# Antibody edits against a guanylate cyclase domain-containing protein

## The problem this site poses

The target is a guanylate cyclase domain-containing protein from the Terrabacteria group, and the binder is an antibody Fv. The site offers few easy handles. Two helices present a greasy patch (Val41, Val42, Ala45, Leu83, Ala84) beside small polar serines (Ser81, Ser82). Acidic residues (Glu26, Glu31, Glu34) line one edge, a short loop (Ala85 to Ile88) crosses the middle, and Arg89 adds a positive charge at the far side. A binder has to match grease with grease, yet still satisfy the polar groups in between.

The structures and the rankings here are both computed, and no experiment backs them. Residues are numbered sequentially along each chain.

Target sequence: MQTELPTGTVTFLFTDVEESTRLLAELGTAEYAEALQGHRVVIRAALATHGGSEVDTQGDAFFCAFASARAAVACAETVQSSLAAGPIRVRIGIHTGEALVVDHHYVGID

Starting Fv, heavy then light: VH: DVQLQESGPSLVKPSQTLSLTCSVTGDSISSRKWSWIRKFPGNRLEYMGYVNESGGAYYNPSLKSRISITRDTSKNQYYLDLNSVTTEDTATYYCANIKLSYWGQGTLVTVSA VL: DIVLTQSPATLSVTPGNSVSLSCRASQSLTIYFHWYQQKSHESPRLLIKYAKKLESGIPSRFRGRGRGTRFRLSINSVETEDFGMYFCQQNLISPWTFGGGTKLEIK

In this starting reference, the light chain covers most of the site through its CDR loops, while heavy Lys33, Tyr50, Tyr58 and Ile98 reach Ser81, Ala84 and Ala85.

## Light p.Ile31Thr, p.Leu92Tyr, p.Ile93Tyr and p.Trp96Thr

This mutant carries four light-chain edits, one in CDR-L1 and three in CDR-L3. It is far inferior by the score, so the reference stays. In the reference, Ile31 packs against the target's Glu34 and Ala35, Leu92 against Gly38, Val41 and Val42, Ile93 against Val42, and Trp96 against Ser82 and Ala85. The model cannot place the mutant reliably, so its new contacts are unreadable. A likely reason is the swap of greasy side chains for more polar ones, but the four edits cannot be told apart.

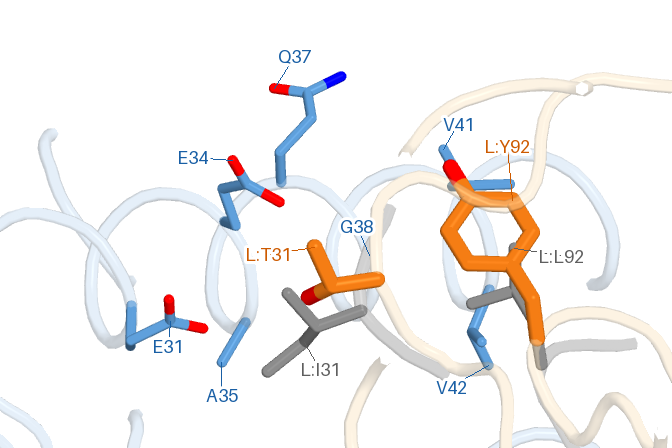
Light p.Leu92Tyr and p.Ile31Thr laid onto the earlier design's pose, with the old side chains gray, the new ones orange and target residues, including Glu34, Ala35, Val41 and Val42, blue. Dashes in these pictures mark polar contacts in a single prediction; only those that persist from model to model count as bonds in the text.

## Light p.Tyr32Val

A single edit in CDR-L1 replaces an aromatic side chain with a small aliphatic one. By the score the mutant is far inferior, and Tyr32 is kept. That tyrosine sits centrally, packing on the target's Ala35, Gly38 and Pro87 and hydrogen-bonding to the backbone of Ala35. No trustworthy pose emerges for Val32. Valine is smaller and has neither ring nor hydroxyl, which probably leaves the spot underfilled; this mutant alone cannot say which feature matters more.

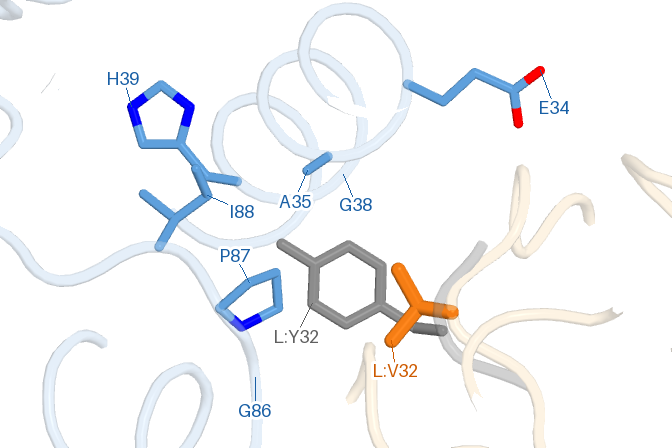
Light p.Tyr32Val laid onto the earlier design's pose, near target Ala35, Gly38 and Pro87.

## Light p.Leu92Glu

Here a greasy CDR-L3 residue becomes an acid. The mutant is inferior by a wide margin, and the reference is unchanged. Leu92 lies against the target's Gly38, Val41 and Val42, and the model finds no dependable placement once glutamate takes over. The inference is simple: a negative charge is poorly suited to a patch of valines that offers it no partner.

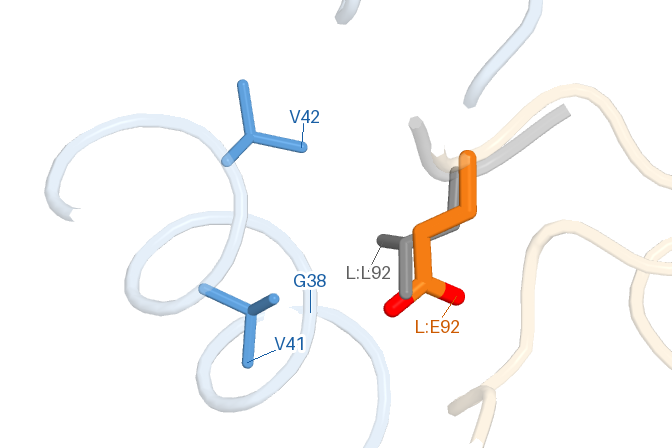
Light p.Leu92Glu beside target Gly38, Val41 and Val42.

## Light p.Lys53Arg

This edit in CDR-L2 exchanges one positive side chain for another. The mutant is superior by the score and becomes the new reference. Lys53 has no steady contact with the target, whereas Arg53 forms a salt bridge with Glu31, packs on it, and hydrogen-bonds to the backbone of Leu27. Heavy Lys99 also gains a hydrogen bond to the backbone of Ala85. As both residues are positive, charge alone does not separate them; arginine's larger group, with more hydrogen-bonding capacity, plausibly does.

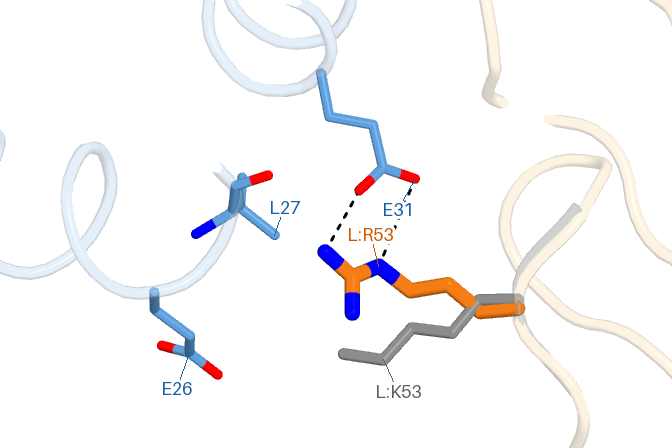
Light p.Lys53Arg near target Glu26, Leu27 and Glu31.

## Heavy p.Lys33Tyr with light p.Ile31Arg, p.Tyr32Leu and p.Leu92Asn

Four edits span both chains, and the result is far inferior, so none is carried forward. In the reference, heavy Lys33 packs on the target's Ala84 but lies close to Arg89, a like charge. Light Ile31, Tyr32 and Leu92 hold Glu34, Ala35, Gly38, Pro87 and the two valines. The mutant has no pose worth reading. Losing greasy and aromatic packing in the light chain may explain much of this, though the edits are not separated.

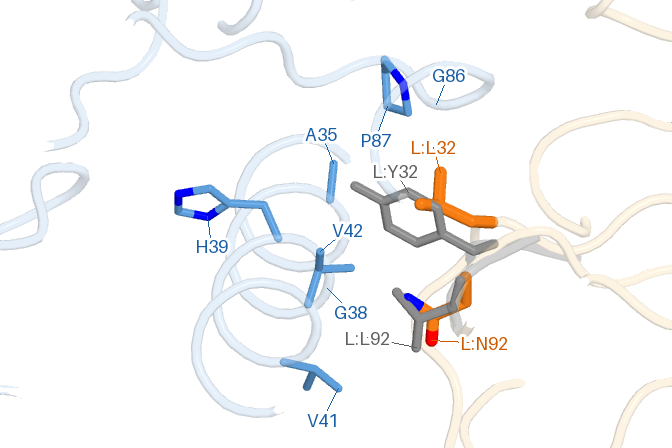
Light p.Tyr32Leu and p.Leu92Asn laid onto the earlier design's pose, near target Ala35, Gly38, Val41, Val42 and Pro87.

## Light p.Trp96Tyr

One aromatic residue replaces another in CDR-L3. This mutant is superior by the score and is the reference from here on. Tyr96 keeps the packing of Trp96 on the target's Ser82 and Ala85 and adds hydrogen bonds to the backbone of Ser81, Ser82, Ala84 and Ala85. Light Ser94 now meets Ser81 and Ser82 as well. There are costs: light Tyr50 no longer packs on Pro87, and Arg53 loses its packing on Glu31 and its bond to Leu27. A smaller ring that still packs probably suits this spot better.

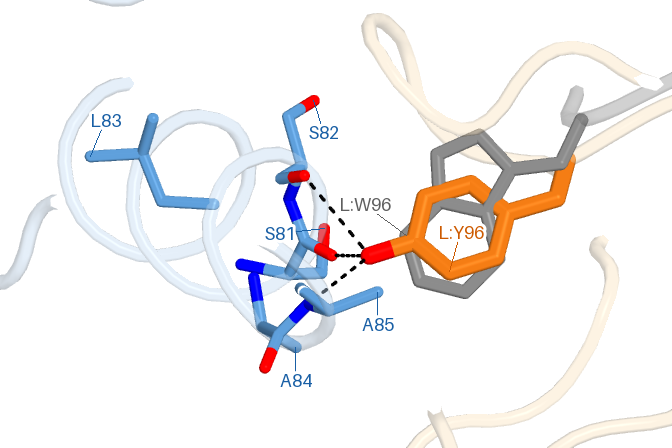
Light p.Trp96Tyr near target Ser81, Ser82, Ala84 and Ala85.

## Heavy p.Tyr50Leu

This edit removes an aromatic ring from CDR-H2. The mutant is far inferior by the score, and Tyr50 remains. In the reference it packs on the target's Ala84; Leu50 only grazes that residue. Light Ser94 also loses its contacts with Ser81 and Ser82. New contacts from heavy Lys99 to the backbone of Gly86 and from light Tyr50 to Pro87 do not make up for this. Leucine is greasy but smaller and has no ring, so it probably fills the space less well.

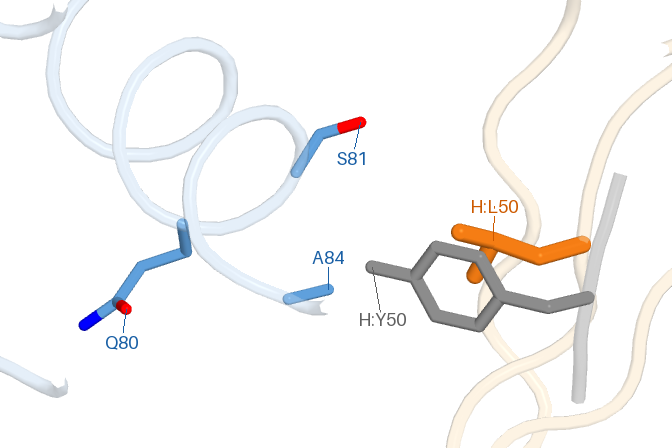
Heavy p.Tyr50Leu near target Gln80, Ser81 and Ala84.

## Light p.Asn91Trp

A modest polar residue in CDR-L3 becomes the largest side chain available. By the score, the mutant falls far below the reference, which is retained. Both Asn91 and Trp91 pack on the target's Ala85, so the direct contact does not explain the drop. The change shows in the neighbors: heavy Tyr50 loses its packing on Ala84 and heavy Tyr58 its packing on Ser81, while heavy Tyr50 and light Tyr50 each gain a hydrogen bond. Tryptophan's bulk may be what disturbs the heavy chain's fit.

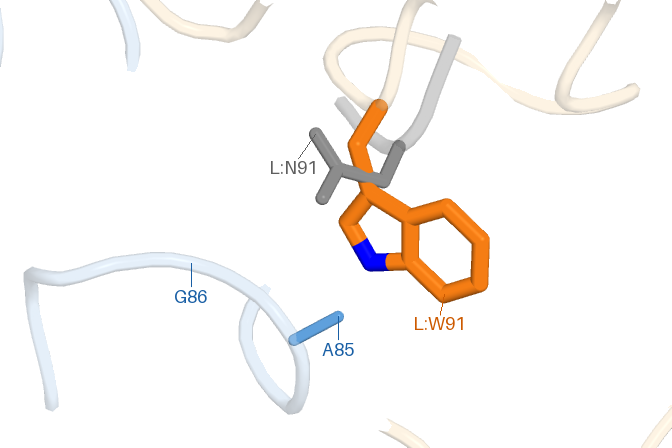
Light p.Asn91Trp near target Ala85 and Gly86.

## Light p.Tyr32Phe and p.Ser94Val

Two light-chain edits each remove a hydroxyl. Together they are superior by the score, and both enter the reference. Phe32 keeps the packing on the target's Ala35, Gly38 and Pro87 but gives up the hydrogen bond to the backbone of Ala35. Val94 keeps its packing on Ser81 and Ser82, and its own backbone still bonds to Ser82; only the side-chain hydrogen bonds go. The contact list shows more losses than gains, so it does not explain the improvement, and the pair leaves the credit open.

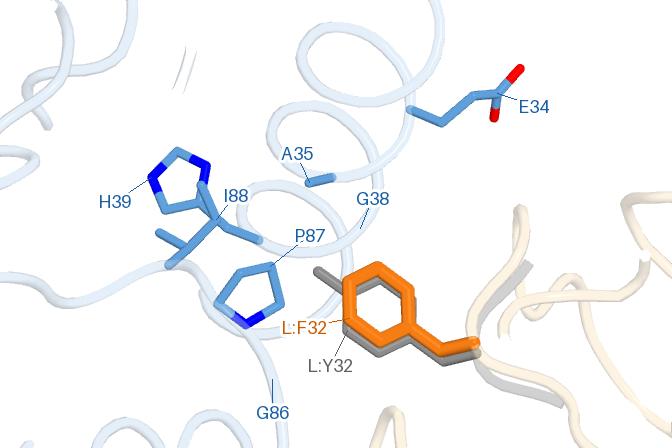
Light p.Tyr32Phe near target Ala35, Gly38 and Pro87.

## Heavy p.Ile98Val

This is a trim of one carbon in CDR-H3. The mutant is level with the reference by the score, and Ile98 is kept. Either side chain packs on the target's Ala84 and Ala85. Both are branched and greasy, which plausibly makes them interchangeable here.

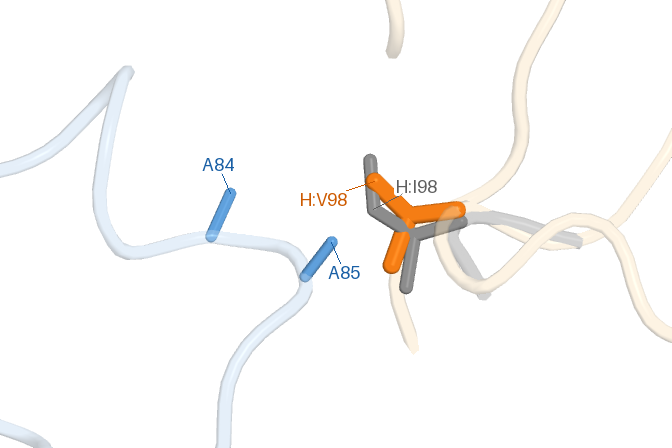
Heavy p.Ile98Val near target Ala84 and Ala85.

## Light p.Phe32Tyr

The edit puts back the tyrosine hydroxyl while leaving Val94 in place. The two designs are about equal by the score, and Phe32 stays for now. Tyr32 regains the hydrogen bond to the backbone of the target's Ala35, with packing on Ala35, Gly38 and Pro87 unchanged. The shared ring seems to matter more than the hydroxyl. Since this mutant differs from the Trp96Tyr reference only by Val94, it also suggests that p.Ser94Val carries most of the earlier gain.

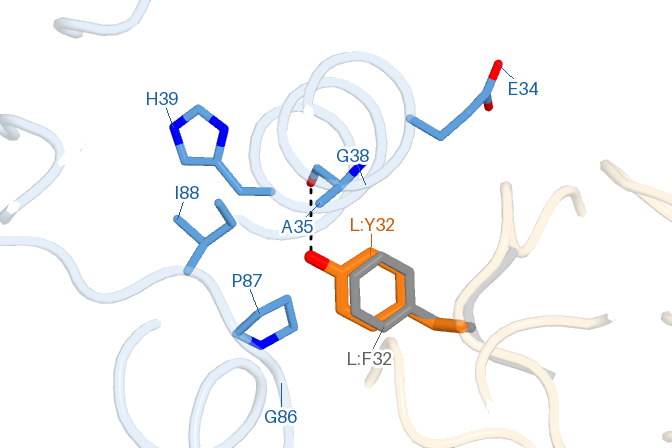
Light p.Phe32Tyr near target Ala35, Gly38 and Pro87.

## Heavy p.Ser30Thr with light p.Phe32Tyr, p.Asn91Val and p.Ile93Met

The four edits together are superior by the score, and all become part of the reference. Heavy residue 30 has no steady target contact before or after. Tyr32 recovers its bond to the backbone of the target's Ala35 and adds packing on Gly86. Val91 still packs on Ala85. Met93 packs on Val41, Val42 and Ala45, where Ile93 makes only marginal contact. Light Arg53 also regains Leu27 and Glu31. Methionine's longer, flexible greasy chain may help, but the gain cannot be assigned to one edit.

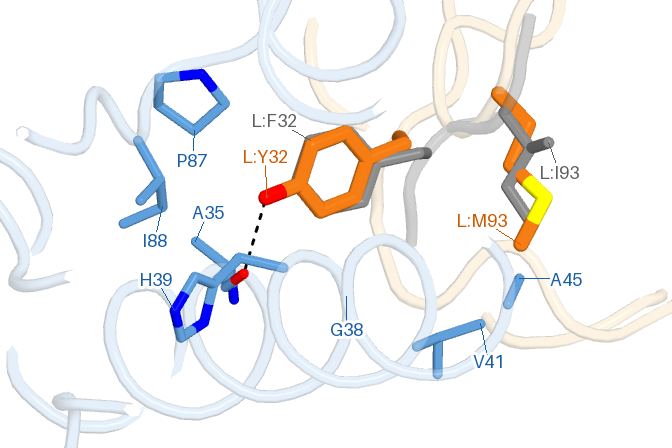
Light p.Phe32Tyr and p.Ile93Met near target Ala35, Gly38, Val41 and Ala45.

## Heavy p.Lys33Ala

This edit cuts a long charged side chain in CDR-H1 down to a methyl group. It leaves the score about where it was, and Lys33 stays. Ala33 loses the packing on the target's Ala84, but also removes a positive charge from beside Arg89. Heavy Glu53 then forms a salt bridge with Arg89, and heavy Tyr50 bonds to the backbone of Ser81. These gains may offset the lost packing.

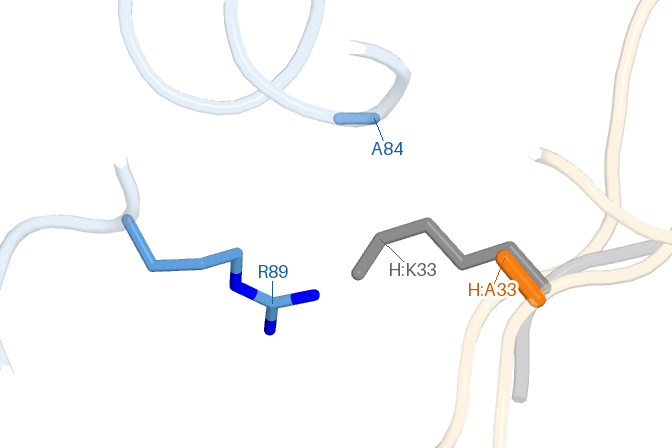
Heavy p.Lys33Ala near target Ala84 and Arg89.

## Heavy p.Ile29Val and p.Ile98Val with light p.Met93Ile and p.Tyr96Phe

All four edits are conservative, and the mutant is on a par with the reference by the score; none is adopted. Heavy residue 29 makes no steady contact, and Val98 packs on the target's Ala84 and Ala85 as Ile98 does. Ile93 slips back to marginal contact. Phe96 loses every hydrogen bond Tyr96 makes to the target's backbone, yet still packs on Ser82 and Ala85. The retained ring may account for the tolerance, although offsetting effects among the edits are possible.

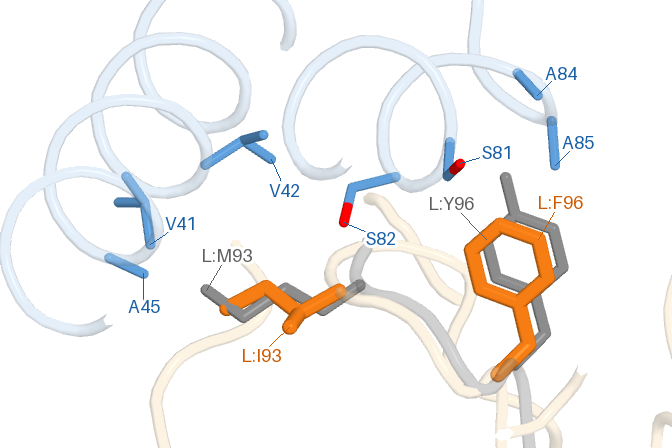
Light p.Tyr96Phe and p.Met93Ile near target Val41, Val42, Ser82 and Ala85.

## Light p.Tyr96Thr

The same position now loses its ring altogether. The mutant is far inferior by the score, and Tyr96 is kept. Thr96 has no steady contact with the target, so both the packing on Ser82 and Ala85 and the backbone hydrogen bonds vanish. Nearby, Met93 loses Val41, and Val94 loses its packing on Ser81 and its backbone bond to Ser82. Threonine has a hydroxyl but is probably too small to fill the space.

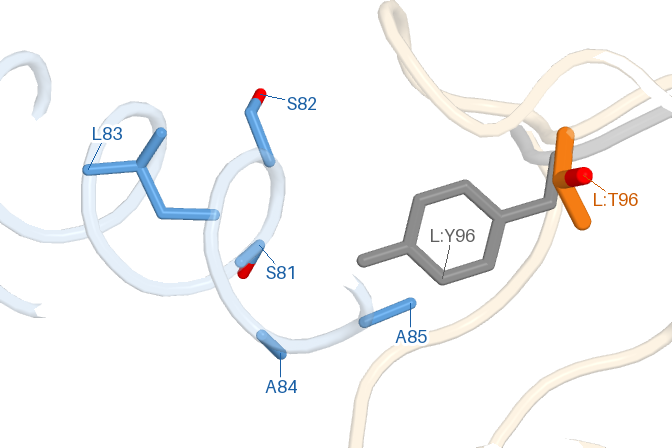
Light p.Tyr96Thr near target Ser81, Ser82, Ala84 and Ala85.

## Light p.Ile31Val, p.Tyr50Leu, p.Leu92Met and p.Met93Val

These four edits swap side chains that pack for other greasy ones. The mutant is inferior by the score, and the reference stands. Val31 keeps the target's Glu34 but loses Ala35, and Leu50 still packs on Pro87. Met92 trades Gly38 and Val42 for Val41, while Val93 barely meets Ser82. Arg53 loses its bond to Leu27. Shorter side chains at 31 and 93 may leave gaps, but the edits are not isolated.

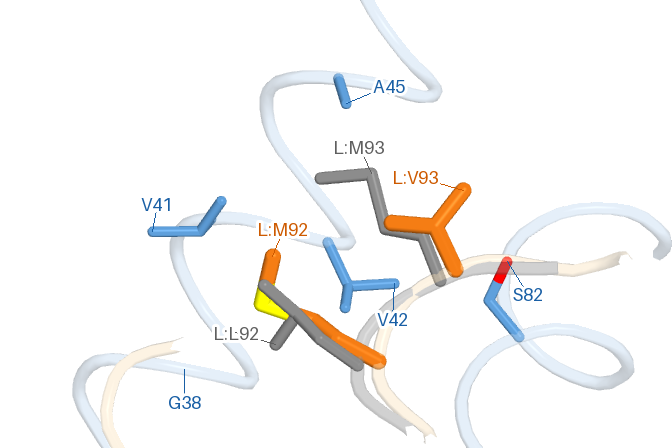
Light p.Leu92Met and p.Met93Val near target Gly38, Val41, Val42 and Ala45.

## The final design

The best design is the reference set by the heavy p.Ser30Thr group. Relative to the start it carries heavy p.Ser30Thr and light p.Lys53Arg, p.Asn91Val, p.Ile93Met, p.Ser94Val and p.Trp96Tyr; light residue 32 is tyrosine again. It is far superior to the start by the score.

Final Fv, heavy then light: VH: DVQLQESGPSLVKPSQTLSLTCSVTGDSITSRKWSWIRKFPGNRLEYMGYVNESGGAYYNPSLKSRISITRDTSKNQYYLDLNSVTTEDTATYYCANIKLSYWGQGTLVTVSA VL: DIVLTQSPATLSVTPGNSVSLSCRASQSLTIYFHWYQQKSHESPRLLIKYAKRLESGIPSRFRGRGRGTRFRLSINSVETEDFGMYFCQQVLMVPYTFGGGTKLEIK

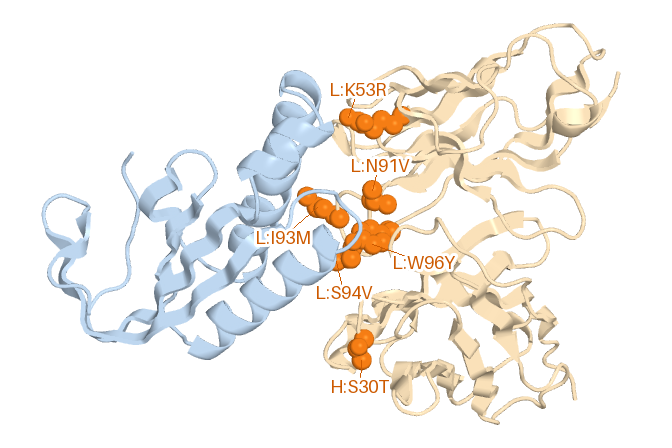
The whole final complex, with the target pale blue, the binder pale orange and the side chains that differ from the start shown as orange spheres.

## What this target wants from a binder

The predictions favor a light chain that carries most of the interface. Position 32 wants an aromatic ring against Ala35, Gly38 and Pro87: tyrosine and phenylalanine score alike, and valine fails. Position 96 also wants a ring, with tyrosine preferred to tryptophan, phenylalanine apparently tolerated and threonine to be avoided. Position 92 should stay greasy against Gly38 and the valines, and an acid there is costly. Arginine at 53 suits the acidic edge at Glu31, and valine at 94 appears to help beside the serines.

Other lessons are looser. Tryptophan at light 91 is to be avoided, while valine there and methionine at 93 belong to a winning group without proof of their separate worth. On the heavy chain, Tyr50 should keep its ring rather than become leucine, Ile98 can be valine, and Lys33 appears dispensable. Overall, the predictions favor rings and greasy side chains that fit the central surface, with positive charge kept for the acidic edge.